Researcher: A loop tyrosine, with a glutamate close by on either side, marks this site on Immunity protein 10 from Streptomyces. The binder is a nanobody, and both chains are numbered sequentially.

Target: MSNAVNRPEWLVRVVAVQENVPDSCFIVGIAEDEYGEGRYLTLQSGLEEPGEQERRLGLDSYCVVNETGGVHYGGIESVALSADQISFRFTSEAVGALSLPDQEMTLDIAPGSDVQNLRDGLRRVLTYGNPDKFPAELHI

Starting nanobody: DVQLQASGGGSVQAGGSLRLSCVASQNLPFYGTYGWYRQVPGSQRERVALINIFGIKYAGSVEGRFTISRDNAKNSIYLQMNNLKPEDSAVYYCRALFGRDYWGQGTQVTVSS

Computed backbone of the complex, before any changes:
């Protein structure tokens, strides 16, 4: 039985949405603390569409990274974003790669966070590259 | 494992400048948290400056005088220290946090009046 208690696991206190031109990537990040010592989730994509080699290697989608050092391309089935909460559902493969406790993750967002920028960033990063890896449900 | 090598310390007169460098043995991922800490004997290690994708933070005592930066191509983290004061004298340690916590061995900064 999946986690039926819809309680936040941690509080999103910091949001980042930026292009990193030197590393040629677009980044969306959420974290529980500004010092990087807690939990976080980052999503990244390229700045340009994937090339043929990236497609052949399965590196043709957004990439998810978290505080455990786990890395996974794709793996988000759904995202829901409101003014004060974000919810994810991950594939079982992503749960393994990211050492998550559950396929579903619901986080409260601290007041004053730049939710509109987060919304725009998520729309961009989650629809990068291979459509087969886009979330089936994107309620943002 | 990641090795961090800090350098650039030395002795300077008050008002002087130094640039600390921290070179990693492998690429430093963009999502990590990188920074500089300092310690004087008998005191706890204190946070001086941090940089990550969420921004840059400085200790109040160094804000406006110190600047942290990264050069991803050189696997390096820098601390530019301007207008140095005697109270800035310490061993400075670089730190890299991404999945695991890595520390350099430190570099001594000594500021004389």
């Amino acid at each position: 039985m999946s986690n039926a208690v819809n309680r936040p696991e941690w509080l999103v206190r910091v949001v980042a949405v930026q292009e990193n031109v030197p590393d040629s990537c677009f980044i969306v990040g959420i974290a529980e603390d500004e010092y990087g010592e807690g939990r976080y989730l980052t999503l990244q994509s390229g700045l340009e569409e994937p090339g043929e080699q990236e497609r052949r290697l399965g590196l043709d989608s957004y990439c998810v990274v978290n505080e455990t050092g786990g890395v996974h391309y794709g793996g988000i089935e759904s995202v829901a974003l409101s003014a004060d909460q974000i919810s994810f559902r991950f594939t079982s493969e992503a749960v393994g790669a990211l050492s998550l406790p559950d396929q579903e993750m619901t986080l409260d967002i601290a007041p004053g966070s730049d939710v509109q920028n987060l919304r725009d960033g998520l729309r961009r990063v989650l629809t990068y590259g291979n459509p087969d890896k886009f979330p089936a449900e994107l309620h943002i | 494992d990641v090795q961090l090598q800090a350098s650039g310390g030395g002795s300077v007169q008050a008002g002087g400048s130094l640039r600390l460098s921290c070179v990693a043995s492998q690429n430093l991922p963009f999502y990590g948290t990188y920074g500089w800490y300092r310690q004087v004997p008998g005191s706890q290690r204190e946070r001086v400056a941090l940089i990550n994708i969420f921004g840059i933070k400085y200790a109040g005592s160094v804000e406006g005088r110190f600047t942290i930066s990264r050069d991803n191509a050189k696997n390096s983290i820098y601390l530019q220290m301007n207008n140095l004061k005697p109270e800035d004298s310490a061993v400075y340690y670089c730190r890299a946090l991404f999945g695991r916590d890595y520390w350099g061995q430190g570099t001594q900064v000594t500021v004389s009046s």

Modeller: All the structures and outcomes here are computed predictions, untested by experiment.

Researcher: In the nanobody's CDR2, Phe54 lies against the target's strands at Val14 to Ala16 and Gly29 to Ala31. What does F54S do?

Modeller: It is predicted to weaken binding, and no reliable pose emerges. Serine is probably too small and polar to cover that nonpolar patch.

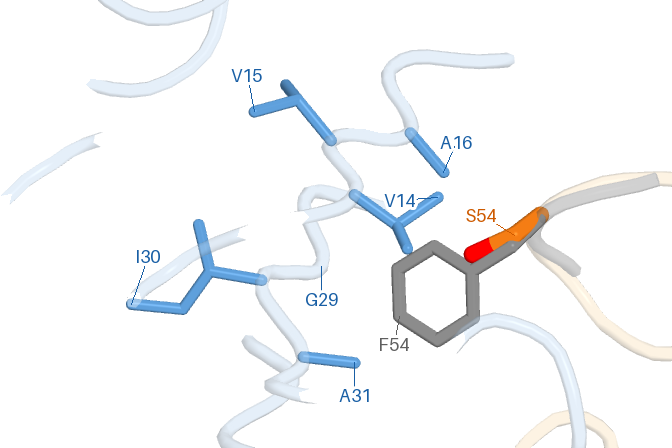
F54S overlaid on the earlier pose, with the old side chain gray, the new one orange, and target Val14 to Ala16 and Gly29 to Ala31 blue. Only one of the repeated predictions is pictured each time, with dashes for its possible hydrogen bonds; the text goes by what most predictions agree on, which may be fewer bonds.

Researcher: Gly99 in CDR3 only grazes target Glu67, Thr68 and Gly69. How does G99K fare?

Modeller: Computed binding holds about level, so the starting design remains the running best. The lysine touches target Gly69 but forms no salt bridge, which may be why it adds little.

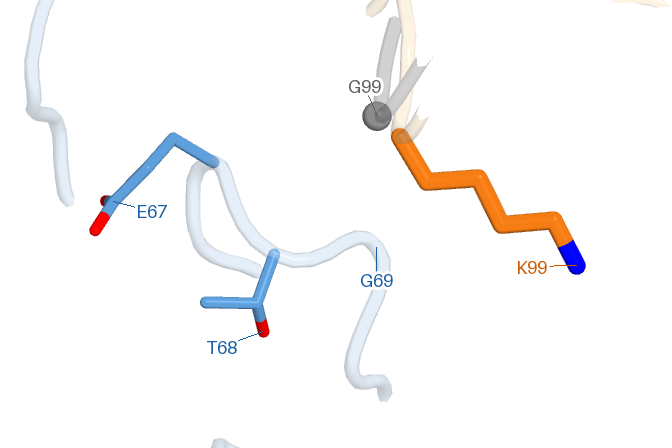
G99K beside target Glu67, Thr68 and Gly69.

Researcher: And Y31K, where the CDR1 tyrosine rests on target Tyr40 and Val65?

Modeller: That design underperforms in silico, and its placement is uncertain. A flexible, charged chain likely substitutes poorly for a ring against these largely nonpolar side chains.

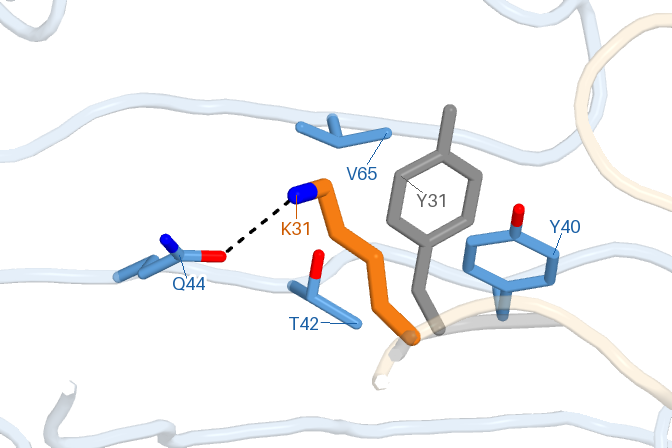
Y31K with target Tyr40, Thr42, Gln44 and Val65.

Researcher: R100G removes a CDR3 arginine that has no lasting contact with the target. Does it matter?

Modeller: Predicted binding is essentially unchanged, and the change is not kept. Glycine makes no steady contact either, while binder Phe30 trades target Gln44 for Asn20. Position 100 seems to lie outside the interface.

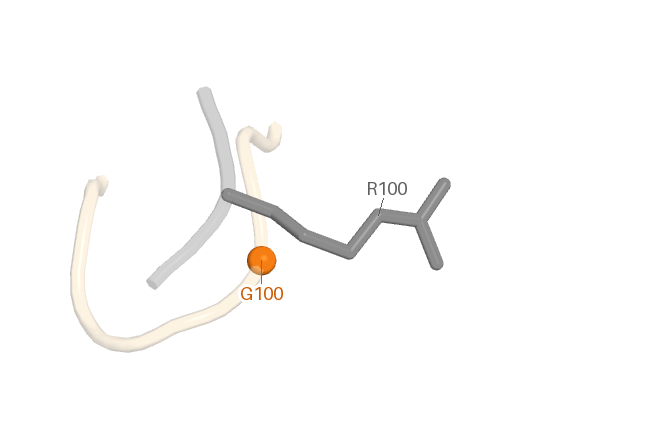
R100G, with no target residue near enough to draw.

Researcher: Arg95, also in CDR3, forms a salt bridge with target Glu37. What about R95S?

Modeller: Computed binding goes down, with no dependable pose. Serine lacks both reach and charge, so losing the bridge is the likely cause.

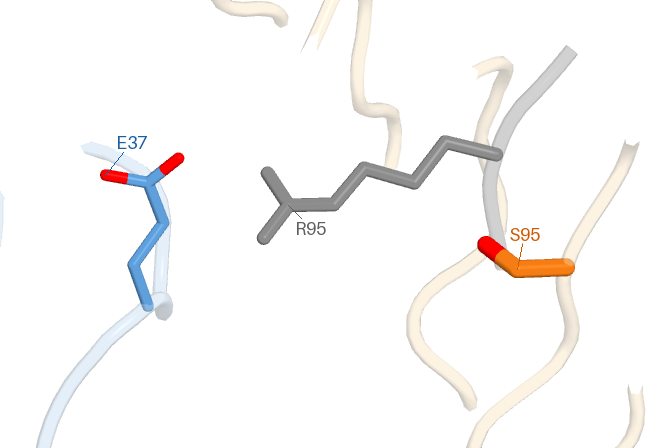
R95S near target Glu37.

Researcher: K57E reverses the charge of a CDR2 lysine that lies against target Glu34 and pairs with it. What follows?

Modeller: It is predicted to destabilize the complex, leaving the pose unresolved. An attraction to the acidic loop presumably becomes a repulsion.

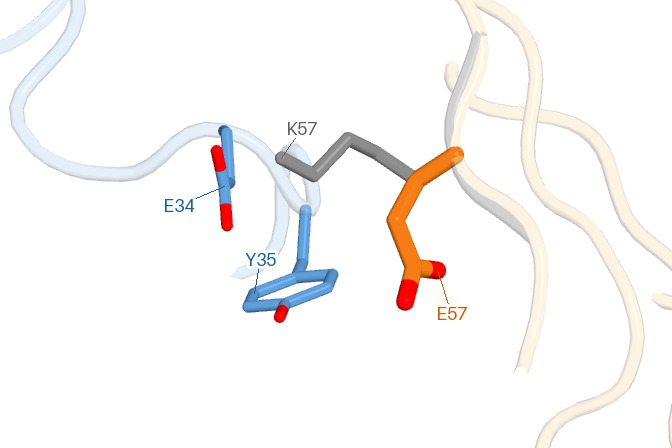
K57E overlaid on the earlier pose, by target Glu34 and Tyr35.

Researcher: Thr33 in CDR1 touches target Tyr35. What happens with T33S?

Modeller: This design outperforms the start in silico and becomes the running best. Serine hydrogen-bonds to the backbone of target Tyr35, perhaps because shedding the methyl lets the hydroxyl turn toward the loop.

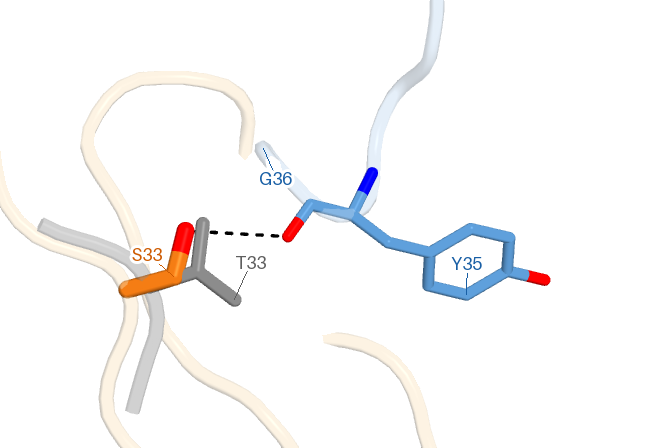
T33S beside target Tyr35 and Gly36.

Researcher: With that serine carried forward, F54Y adds a hydroxyl to the ring covering target Val14 to Ala16 and Gly29 to Ala31. The result?

Modeller: Computed binding goes up, and the change is kept. Tyrosine covers much the same patch and hydrogen-bonds to the backbone of target Ile30, which plausibly anchors the ring. Elsewhere, binder Tyr31 picks up target Thr42, binder Arg95 settles against target Glu37, and binder Phe30 exchanges target Gln44 for Gln18.

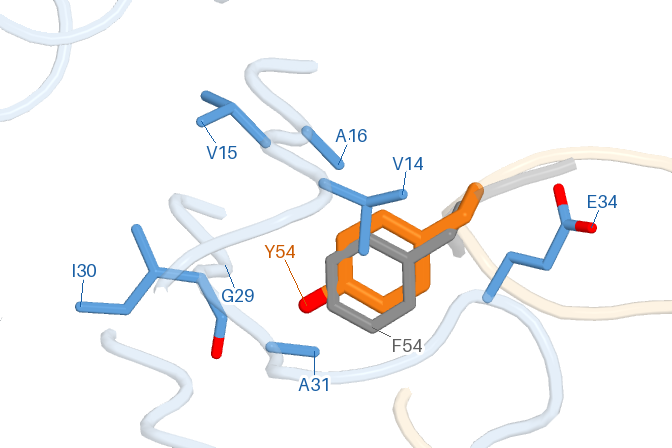
F54Y among target Val14 to Ala16, Gly29 to Ala31 and Glu34.

Researcher: Binder Gly99 now brushes target Tyr40 and Glu67 to Gly69. What does G99R give?

Modeller: It is predicted to weaken binding greatly, and the nanobody cannot be placed reliably. Lysine is tolerated in the starting design, so charge alone is an unlikely reason. Arginine's broader tip may fit badly, but the contacts do not settle it.

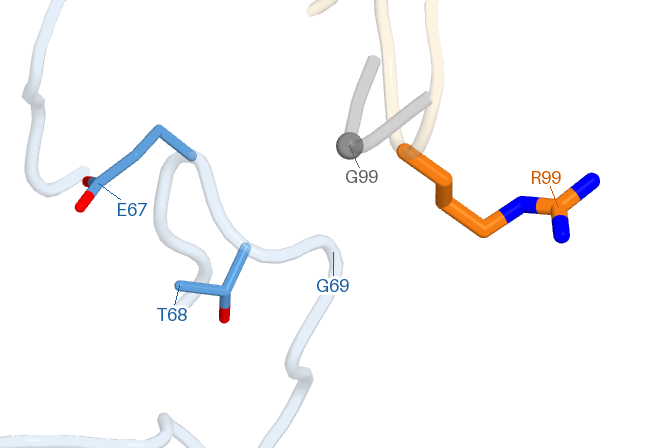
G99R overlaid on the earlier pose, near target Glu67, Thr68 and Gly69.

Researcher: And S33D, replacing the binder serine bonded to the backbone of target Tyr35?

Modeller: It underperforms the running best in silico. Aspartate instead touches and hydrogen-bonds to target Tyr40, the pose shifts, and binder Arg47 and Leu50 lose target Tyr35. A negative charge may sit poorly beside the acidic loop.

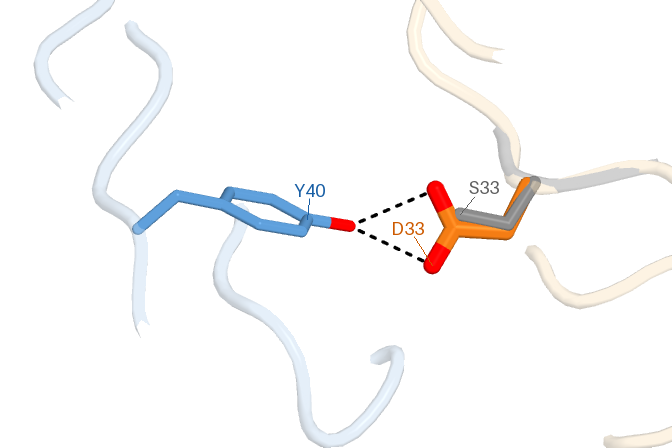
S33D by target Tyr40, with the old binder overlaid on the new pose.

Researcher: Binder Lys57 touches target Glu34 and Tyr35, salt-bridging the former. How does K57A do?

Modeller: Computed binding goes down sharply. Alanine meets target Tyr35 and Glu37 in a shifted pose, without the salt bridge, and binder Ser33 loses its backbone hydrogen bond. The lysine seems to help align the nanobody on this loop.

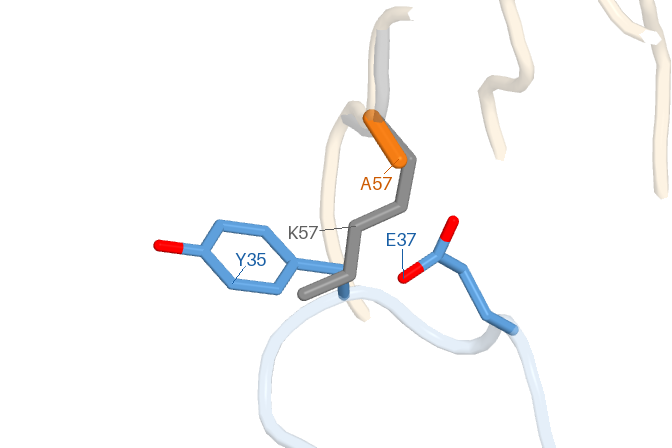
K57A by target Tyr35 and Glu37, with the old binder overlaid on the new pose.

Researcher: Y31V puts a small branched residue where the binder's tyrosine meets target Thr42 and Val65. What is expected?

Modeller: It is predicted to destabilize the complex severely. Valine touches target Ile27 and Thr42 but misses Val65. Taken with the lysine result, this suggests the position needs a ring's breadth and reach.

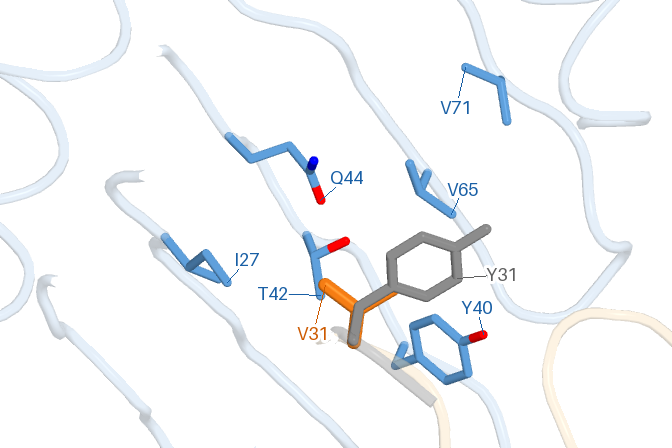
Y31V among target Ile27, Tyr40, Thr42 and Val65.

Researcher: What about K57N, a neutral, polar replacement for the binder lysine against target Glu34 and Tyr35?

Modeller: In silico, it underperforms. Asparagine retains target Tyr35 but loses Glu34. Every replacement here gives up the positive charge, the likely common cause, though that does not explain why alanine costs more than glutamate.

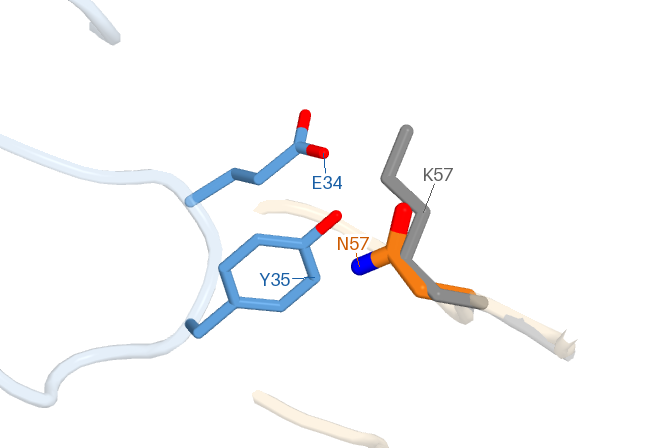
K57N beside target Glu34 and Tyr35.

Researcher: Phe30 in CDR1 lies on target Gln18, Asn20 and Ile27. How does F30I compare?

Modeller: It is predicted to strengthen binding and joins the running best. Isoleucine keeps target Asn20 and Ile27 and lets go of Gln18. A compact aliphatic group may fit more comfortably, but no new contact explains the gain.

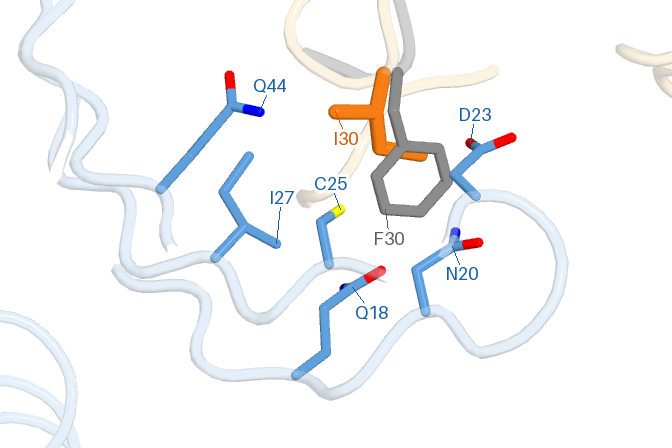
F30I with target Gln18, Asn20 and Ile27 among its neighbours.

Researcher: Asn52 in CDR2 hydrogen-bonds to the backbone of target Glu34. What does N52R do?

Modeller: Computed binding goes down steeply, and no trustworthy pose remains. Despite the nearby acids, arginine is probably too long for a spot so close to the target's backbone.

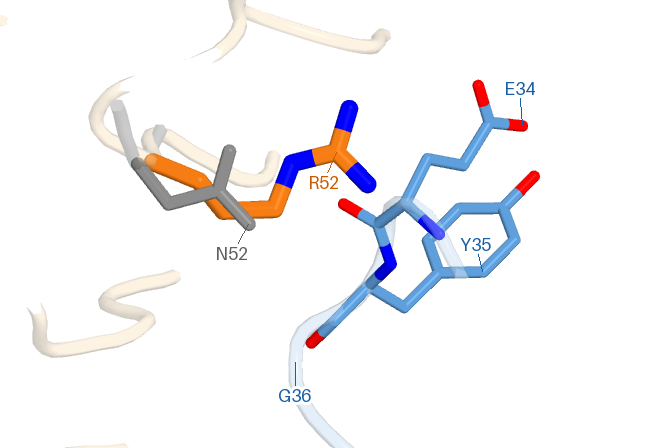
N52R overlaid on the earlier pose, by target Glu34, Tyr35 and Gly36.

Researcher: And Y54R, where the binder's tyrosine covers the strand patch and bonds to the backbone of target Ile30?

Modeller: That design underperforms by a wide margin in silico, with no well-defined pose. Like serine, arginine lacks the aromatic ring this nonpolar surface appears to prefer, and burying its charge would be costly.

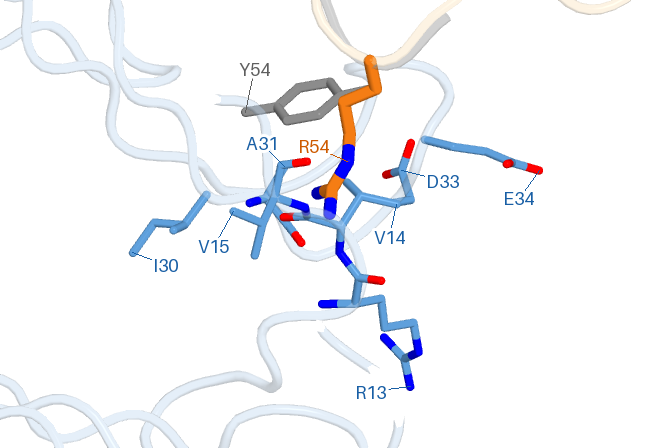
Y54R overlaid on the earlier pose, near target Arg13, Val14, Val15, Ile30 and Ala31.

Researcher: Leu97 in CDR3 leans on target Glu37. What comes of L97F?

Modeller: It is predicted to weaken binding substantially. Phenylalanine contacts target Gly36 instead, while binder Tyr37 gains a hydrogen bond to target Glu37 and binder Ile30 reaches target Cys25. The ring may crowd the loop, though the contacts alone do not explain so large a loss.

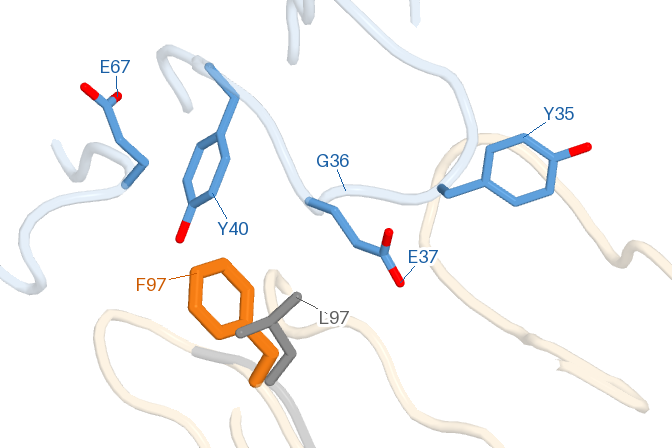
L97F among target Tyr35, Gly36, Glu37, Tyr40 and Glu67.

Researcher: Which design is best overall?

Modeller: The one carrying T33S, F54Y and F30I. It far outperforms the start in silico, and its interface is predicted with confidence.

Final nanobody: DVQLQASGGGSVQAGGSLRLSCVASQNLPIYGSYGWYRQVPGSQRERVALINIYGIKYAGSVEGRFTISRDNAKNSIYLQMNNLKPEDSAVYYCRALFGRDYWGQGTQVTVSS

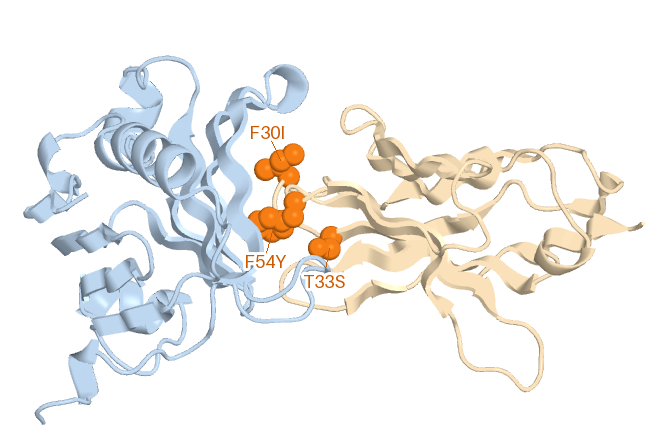
The final complex, with the target pale blue, the binder pale orange, and the F30I, T33S and F54Y side chains as orange spheres.

Researcher: So what does this target want from a binder?

Modeller: Over the target's strands, the predictions favor aromatic rings at binder positions 31 and 54, with tyrosine at 54 adding a backbone hydrogen bond, and isoleucine over phenylalanine at 30.

Along the target's acidic loop, they favor positive charges at binder positions 57 and 95 to pair with target Glu34 and Glu37, small neutral side chains at binder 33 and 52 to hydrogen-bond to the backbone, and leucine over phenylalanine at 97. Binder Arg47, Leu50, Ile53 and Asn72 also make contacts, but no change tests them.

They disfavor removing the rings at 31 and 54 or the charges at 57 and 95, placing an acid at 33, or introducing arginine at 52 or 99. Positive charge appears to help where it can pair with a particular glutamate, and nearness to the acidic loop is not enough.